Scientist: The target is a YopX protein domain-containing protein: MKIGTDKNGKEIKIGDVLLYRELVGTEVEDEGDEVEYEEFDHYIQVLEKDNEVIVCDLDSDEWWFLHQFSFSDYKIVSDY

The starting binder is a nanobody: EVQLVESGGGLVQAGGSLRLSCVASGITALPYIMAWYRQPPGNERDWVATIIGGSTSYADSVKGRFTVSRDNAKNTLYLQMNSLEPEDTATYYCWDKTFDIWGQGTLVTVSS

A model of the two together, with the target as the first chain:
Amino acid sequence: MKIGTDKNGKEIKIGDVLLYRELVGTEVEDEGDEVEYEEFDHYIQVLEKDNEVIVCDLDSDEWWFLHQFSFSDYKIVSDY
Amino acid sequence: EVQLVESGGGLVQAGGSLRLSCVASGITALPYIMAWYRQPPGNERDWVATIIGGSTSYADSVKGRFTVSRDNAKNTLYLQMNSLEPEDTATYYCWDKTFDIWGQGTLVTVSS
């Protein structure tokens, strides 16, 4: 069963961990042109449970069925 | 259904070693975050060690003596216990954060 590809076109396999690093810009001063960025890392793991592929958030209790999830912003980060 | 089954417990003399195994079934890869706990007789369940991918952490009481590892090909989490002390006597449990599943436990008895 094909699971999908990460943002770099690399094929995703059961057990893989993926990262979406969100950059959130905020204005720092009254000058308007200056922006500071904060990084927020979002990790998921692709697992197969009871013959169904699911995507599990590693920082919460959330999970999704494969068809409910988009890997387009995610990069594989573990050779699990 | 996802299940965790511990094995490898038994009776051992102080100073000895044991290796516990936790086999996962109902999934084809180990969850990224897993841990070992233990429950001494008549006491509460205490944290022993956690593994997050390739990173491990340990309770102070076992640091330097116990080692957690995983073998993804066998879908198995291990706990290597060295220099065992009578205070290590407990039922040992593996746990997985993703599904919040516990095994049934394996008894380790360390005699003096």

What is the site like?

Colleague: The target's strands present nonpolar Leu47, Ile54, Cys56 and Trp63 alongside Gln45, Glu48 and Lys49. Its loops add Ile14, Leu58, Tyr80 and several acidic residues. Numbering runs sequentially along each chain, without an antibody scheme. The structures are modelled, so every effect on binding is a prediction rather than a measurement.

Scientist: The first round is Phe99Trp, in the binder's CDR3. True or false: it binds less tightly than the starting design.

Colleague: The start has no reliable pose, so Phe99's contacts are unknown. True, binding is predicted to weaken. The variant cannot be placed reliably either, leaving the loss unexplained.

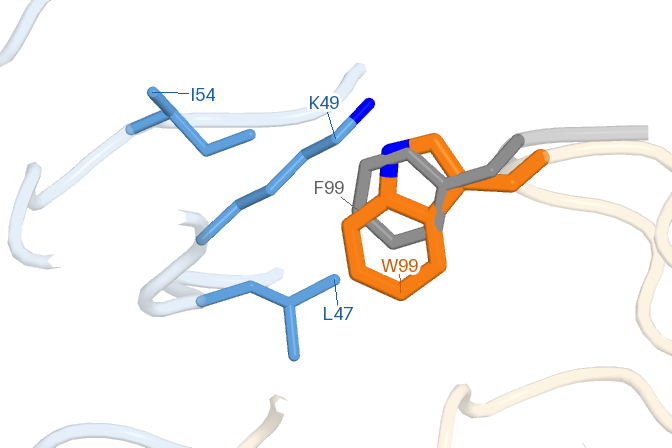
Phe99Trp near target Leu47, Lys49 and Ile54, with the old side chain gray, the new one orange and target residues blue. Only one of the repeated predictions is pictured each time, with dashes for its possible hydrogen bonds; the discussion ignores those that don't recur across predictions.

Scientist: Pro31, in CDR1, also has no known partners. Estimate whether Pro31Ile improves, impairs or maintains binding.

Colleague: It likely maintains it. The pose remains uncertain, and the start stays the running best.

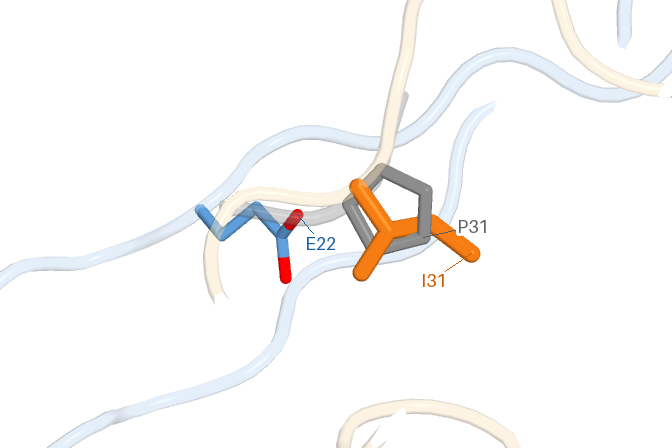
Pro31Ile near target Glu22, with the old binder laid onto the new pose.

Scientist: Its neighbour Tyr32 is equally hard to place. Does binding survive Tyr32Pro intact?

Colleague: No, it is predicted to weaken. Proline restricts the loop and removes a backbone hydrogen-bond donor, but without a trustworthy pose that explanation is tentative.

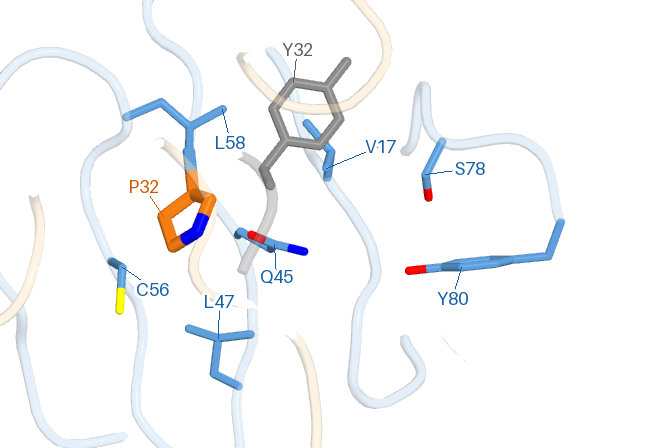
Tyr32Pro with target residues including Gln45, Leu58 and Tyr80.

Scientist: Would Leu30Glu, at another CDR1 position with unknown contacts, make the binder better?

Colleague: Probably not; it looks worse in the prediction. A charge replaces a nonpolar side chain, but no dependable pose shows why that matters.

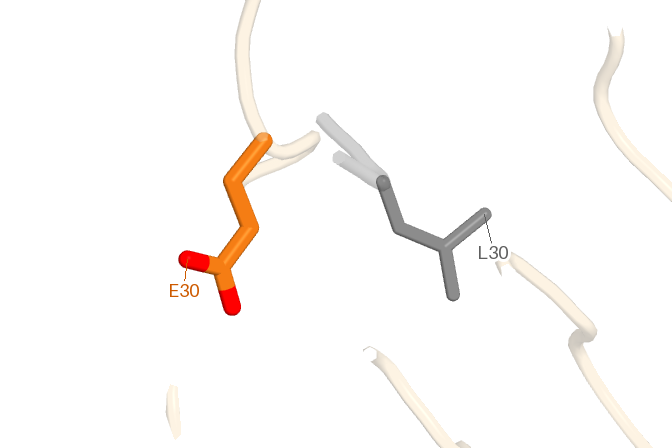
Leu30Glu, with the old binder laid onto the new pose and no target residue close enough to draw.

Scientist: In CDR3, Thr98 has no established contacts. Tell me whether Thr98Met affects binding.

Colleague: It seems to: predicted binding improves. A credible pose emerges, with Met98 against target Cys56 and Asp61. Its longer, flexible, nonpolar side chain may reach surface that threonine cannot. Thr98Met is carried forward.

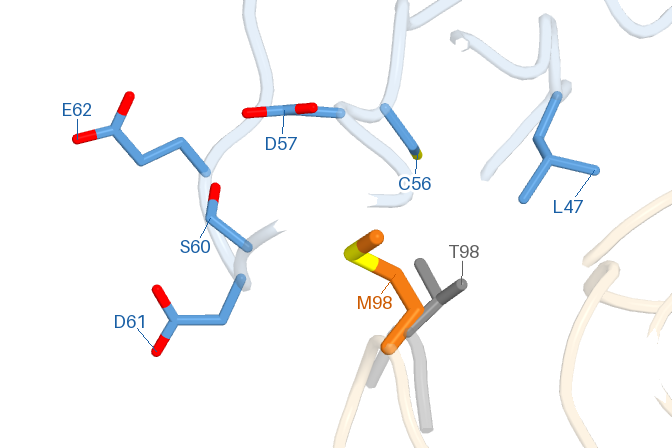
Thr98Met with target residues including Cys56 and Asp61.

Scientist: In CDR1, Ala29 just grazes target Ile14, Gly15 and Leu47. True or false: the Ala29Arg variant binds less tightly than the running best.

Colleague: True, and the predicted loss is large. The pose becomes uncertain again. A long, charged side chain probably suits that nonpolar patch poorly.

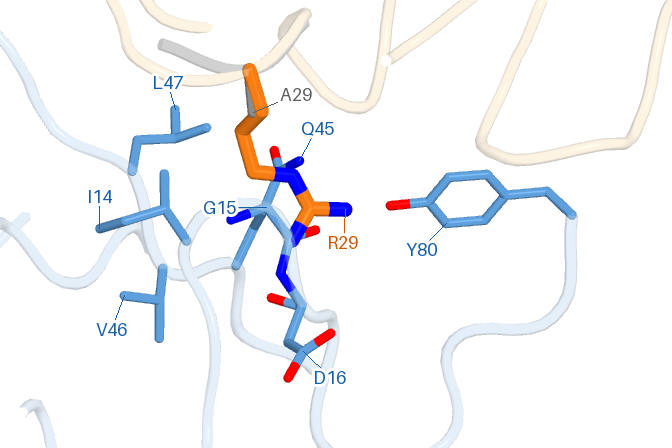
Ala29Arg laid onto the earlier design's pose, near target Ile14, Gly15 and Leu47.

Scientist: Binder Met98 rests on target Cys56 and Asp61. Estimate whether Met98Trp improves, impairs or maintains binding.

Colleague: It likely impairs it. No convincing pose remains, perhaps because the rigid double ring cannot settle where methionine bends to fit.

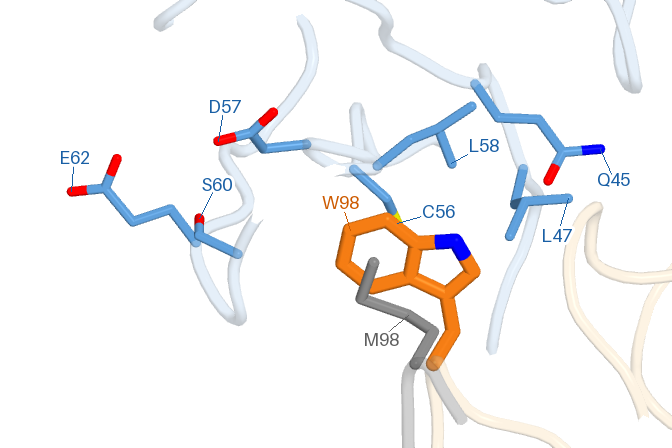
Met98Trp with target residues including Cys56, Leu58 and Glu62.

Scientist: Binder Phe99 now lies against target Leu47, Lys49 and Ile54. Does binding survive Phe99Tyr intact?

Colleague: No, modelled binding weakens, and the placement becomes doubtful. Tyrosine adds only a hydroxyl, which may be costly to bury against nonpolar surface.

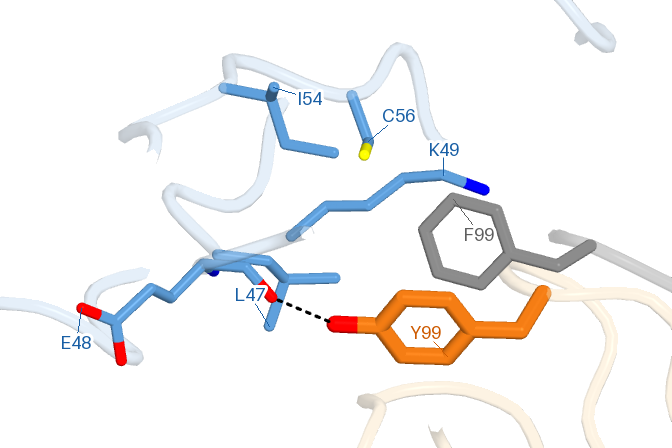
Phe99Tyr near target Leu47, Lys49 and Ile54.

Scientist: Back to binder Ala29 and its faint contact with target Ile14, Gly15 and Leu47. Would Ala29Pro make the binder better?

Colleague: Probably, yes, by a large predicted margin. Pro29 sits snugly against all three and target Tyr80. Binder Leu30 and Pro31 gain backbone hydrogen bonds to Tyr80, and binder Tyr32 gains packing against target Gln45. Hydrogen bonds from Thr28 to target Glu48 and from Leu30 to Gln45 disappear, as does Phe99's contact with Leu47. The compact ring plausibly fills the patch while stiffening CDR1. Ala29Pro joins Thr98Met in the running best.

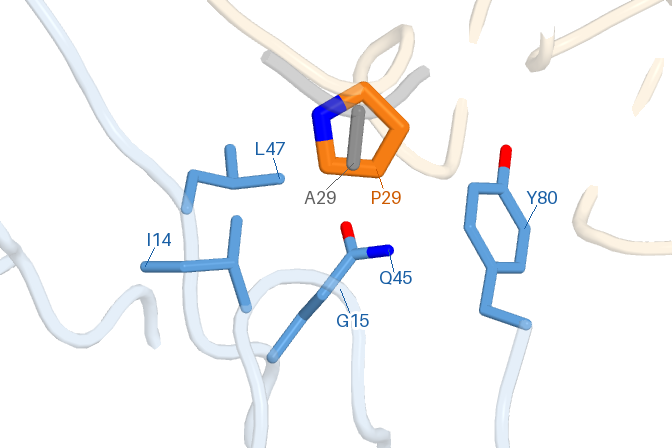
Ala29Pro with target Ile14, Gly15, Gln45, Leu47 and Tyr80.

Scientist: Binder Tyr32 contacts target Val17, Gln45, Leu58 and Tyr80, and its backbone hydrogen-bonds to Gln45. Tell me whether Tyr32Ala affects binding.

Colleague: It seems to: computed binding improves. Ala32 keeps the backbone bond and still meets Leu58 and Tyr80. Binder Pro31 now reaches target Leu47, while in CDR2, Ile52 meets Tyr80 and Gly54 bonds to its backbone. Binder Pro29 loses its packing with Tyr80, and Leu30 and Pro31 their bonds to it. Removing the large ring may let CDR2 approach. Tyr32Ala is kept too.

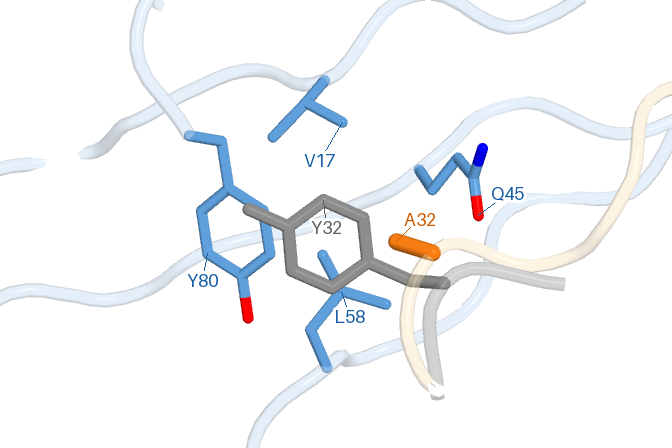
Tyr32Ala with target Val17, Gln45, Leu58 and Tyr80.

Scientist: Ile27, in CDR1, leans on target Leu47 and Lys49. True or false: the Ile27Phe variant binds less tightly than the running best.

Colleague: True, far less tightly by prediction. Phe27 keeps Lys49 but loses Leu47. Binder Thr28 stops packing against target Glu48, although Leu30 regains its backbone bond to target Gln45. A flat ring may fit this strand less well than branched isoleucine.

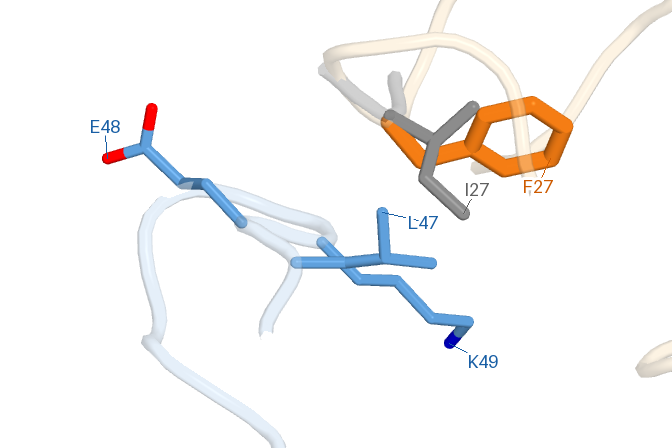
Ile27Phe with target Leu47, Glu48 and Lys49.

Scientist: In this round, binder Phe99 touches target Lys49, Ile54, Cys56 and Trp63. Does binding survive Phe99Tyr in that setting?

Colleague: No, it is expected to weaken sharply, and no reliable pose is found. Losses in both backgrounds suggest that this surface disfavors the hydroxyl's polarity or added length.

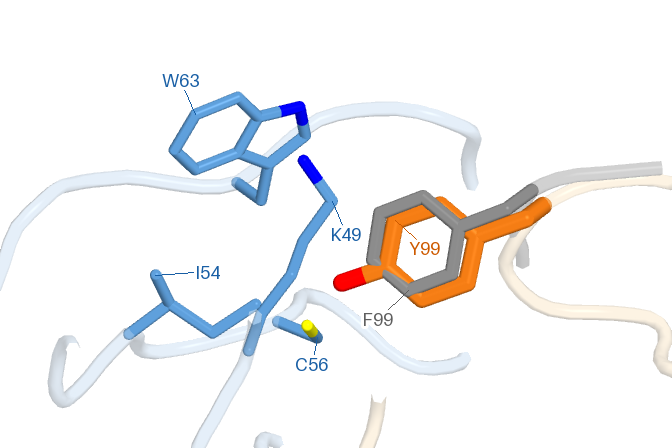
Phe99Tyr with target Lys49, Ile54, Cys56 and Trp63.

Scientist: Binder Pro29 covers target Ile14, Gly15 and Leu47. Would Pro29Leu make the binder better?

Colleague: Probably not; the prediction is far worse, with no settled pose. Leucine is also nonpolar, so proline's advantage probably lies in its compact shape or backbone constraint.

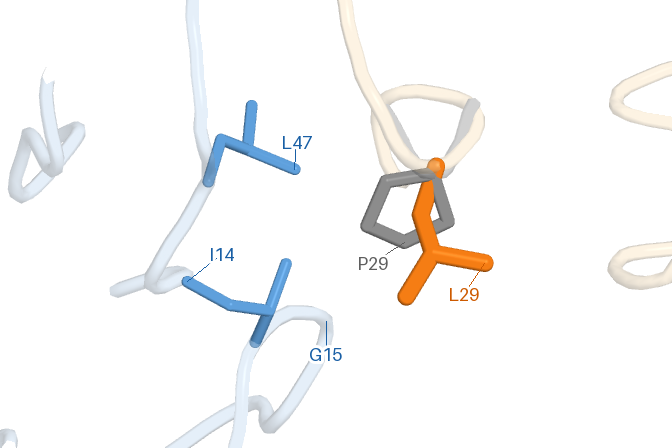
Pro29Leu with target Ile14, Gly15 and Leu47.

Scientist: Thr28, in CDR1, lies against target Glu48, and their backbones share a hydrogen bond. Tell me whether Thr28Tyr affects binding.

Colleague: It doesn't appear to in the prediction. Tyr28 keeps the bond and trades packing against Glu48 for target Ile14, while binder Ile27 loses target Lys49. The backbone may matter more here than the side chain. The running best keeps Thr28.

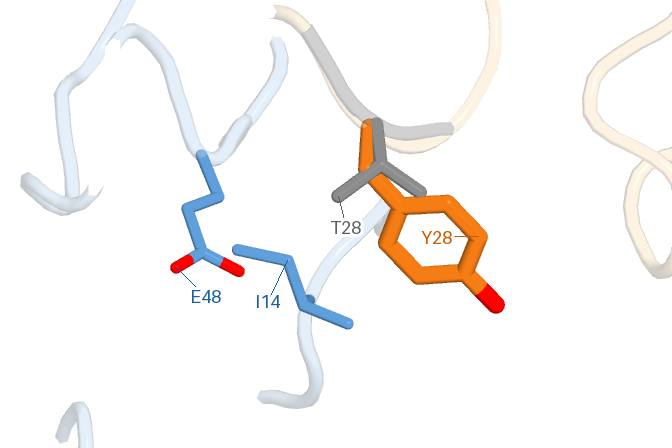
Thr28Tyr with target Ile14 and Glu48.

Scientist: Ile52, in CDR2, rests against target Tyr80. Tell me whether Ile52Tyr changes how the binder binds.

Colleague: It seems to: predicted binding weakens. Tyr52 only brushes Tyr80, suggesting that the ring cannot reproduce isoleucine's close fit.

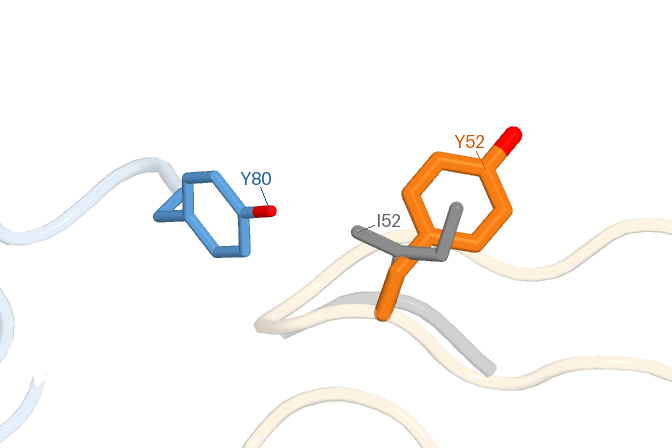
Ile52Tyr with target Tyr80.

Scientist: Binder Ala32 meets target Leu58 and Tyr80, with its backbone bonded to target Gln45. True or false: the Ala32Val variant binds less tightly than the running best.

Colleague: True, with a large computed drop. Val32 keeps those contacts and adds packing against Gln45, but binder Pro31 loses target Leu47. Branching so near the backbone may displace the loop, outweighing the added contact.

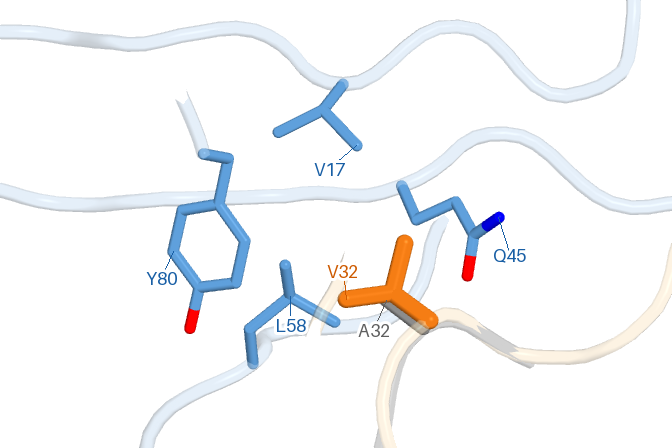
Ala32Val with target Val17, Gln45, Leu58 and Tyr80.

Scientist: Gly53, in CDR2, hardly reaches target Tyr80. Estimate whether Gly53Met improves, impairs or maintains binding.

Colleague: It likely impairs it. Met53 spreads over target Val17, Tyr43, Leu58 and Tyr80, and binder Leu30 gains a backbone bond to target Gln45, yet binder Ile52 loses Tyr80. That contact, or glycine's backbone freedom, may be worth more than the gains.

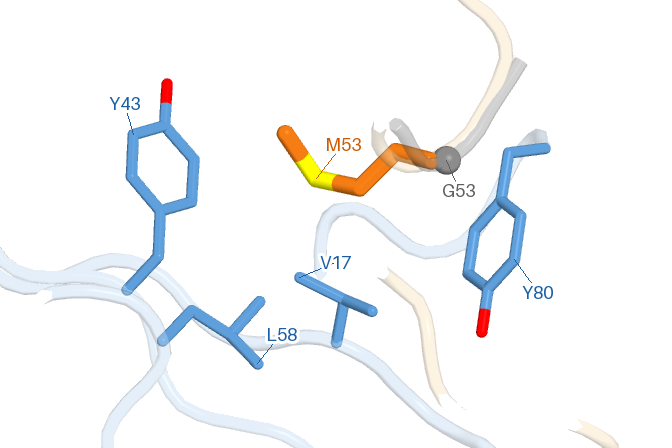
Gly53Met with target Val17, Tyr43, Leu58 and Tyr80.

Scientist: Binder Met98 now touches target Cys56, Leu58 and Asp61. Does binding survive Met98Phe intact?

Colleague: No, it is predicted to weaken greatly. Phe98 keeps Cys56 and Asp61 but trades Leu58 for target Glu62 and Trp63, while binder Phe99 loses Cys56 and Trp63. The adjacent rings seem to compete for the same surface.

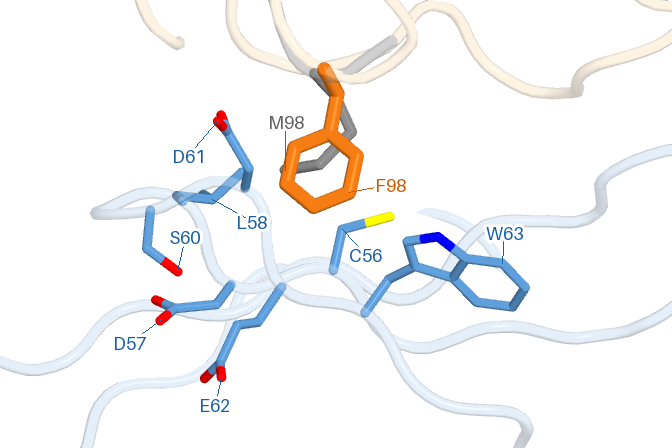
Met98Phe with target residues including Cys56, Leu58, Asp61, Glu62 and Trp63.

Scientist: Take binder Ala32 again, beside target Gln45, Leu58 and Tyr80. Would Ala32Ser make the binder better?

Colleague: Probably not; it looks far worse in the prediction. Ser32 makes the same contacts, and only binder Thr28's packing against target Glu48 is lost, which hardly explains the drop. Burying a hydroxyl beside Leu58 might contribute.

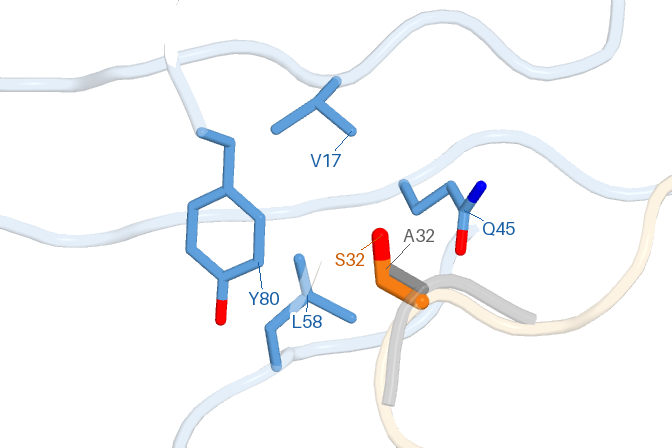
Ala32Ser with target Val17, Gln45, Leu58 and Tyr80.

Scientist: Which design is best overall?

Colleague: The one carrying Thr98Met, Ala29Pro and Tyr32Ala, which has a confidently modelled interface and is predicted to bind far better than the start: EVQLVESGGGLVQAGGSLRLSCVASGITPLPAIMAWYRQPPGNERDWVATIIGGSTSYADSVKGRFTVSRDNAKNTLYLQMNSLEPEDTATYYCWDKMFDIWGQGTLVTVSS

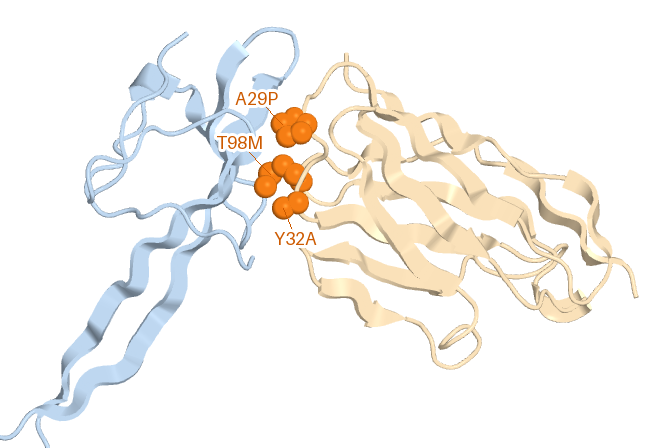
The whole final complex, target pale blue and binder pale orange, with the side chains from Ala29Pro, Tyr32Ala and Thr98Met as orange spheres.

Scientist: What does this target want from a binder?

Colleague: The predictions favor closely fitting nonpolar side chains supported by backbone hydrogen bonds. Those bonds join binder Glu1 and Gly26 to target Asp50, Thr28 to target Glu48, Ala32 to target Gln45, and Gly54 to target Tyr80.

In CDR1, they favor branched isoleucine at 27 against target Leu47 and Lys49, compact proline at 29 over target Ile14, Gly15 and Leu47, and small, nonpolar alanine at 32 beside target Leu58 and Tyr80. In CDR2, they favor isoleucine at 52 against Tyr80, with glycine at 53. In CDR3, they favor flexible methionine at 98 over target Cys56, Leu58 and Asp61, and plain phenylalanine at 99 against target Lys49, Ile54, Cys56 and Trp63.

Binder position 28 tolerates tyrosine, but the predictions argue against aromatic replacements at 27, 52 and 98, long side chains at 29 and 53, branching at 32, and a hydroxyl at 32 or 99. Extra contacts are a poor guide when they come at a neighbour's expense.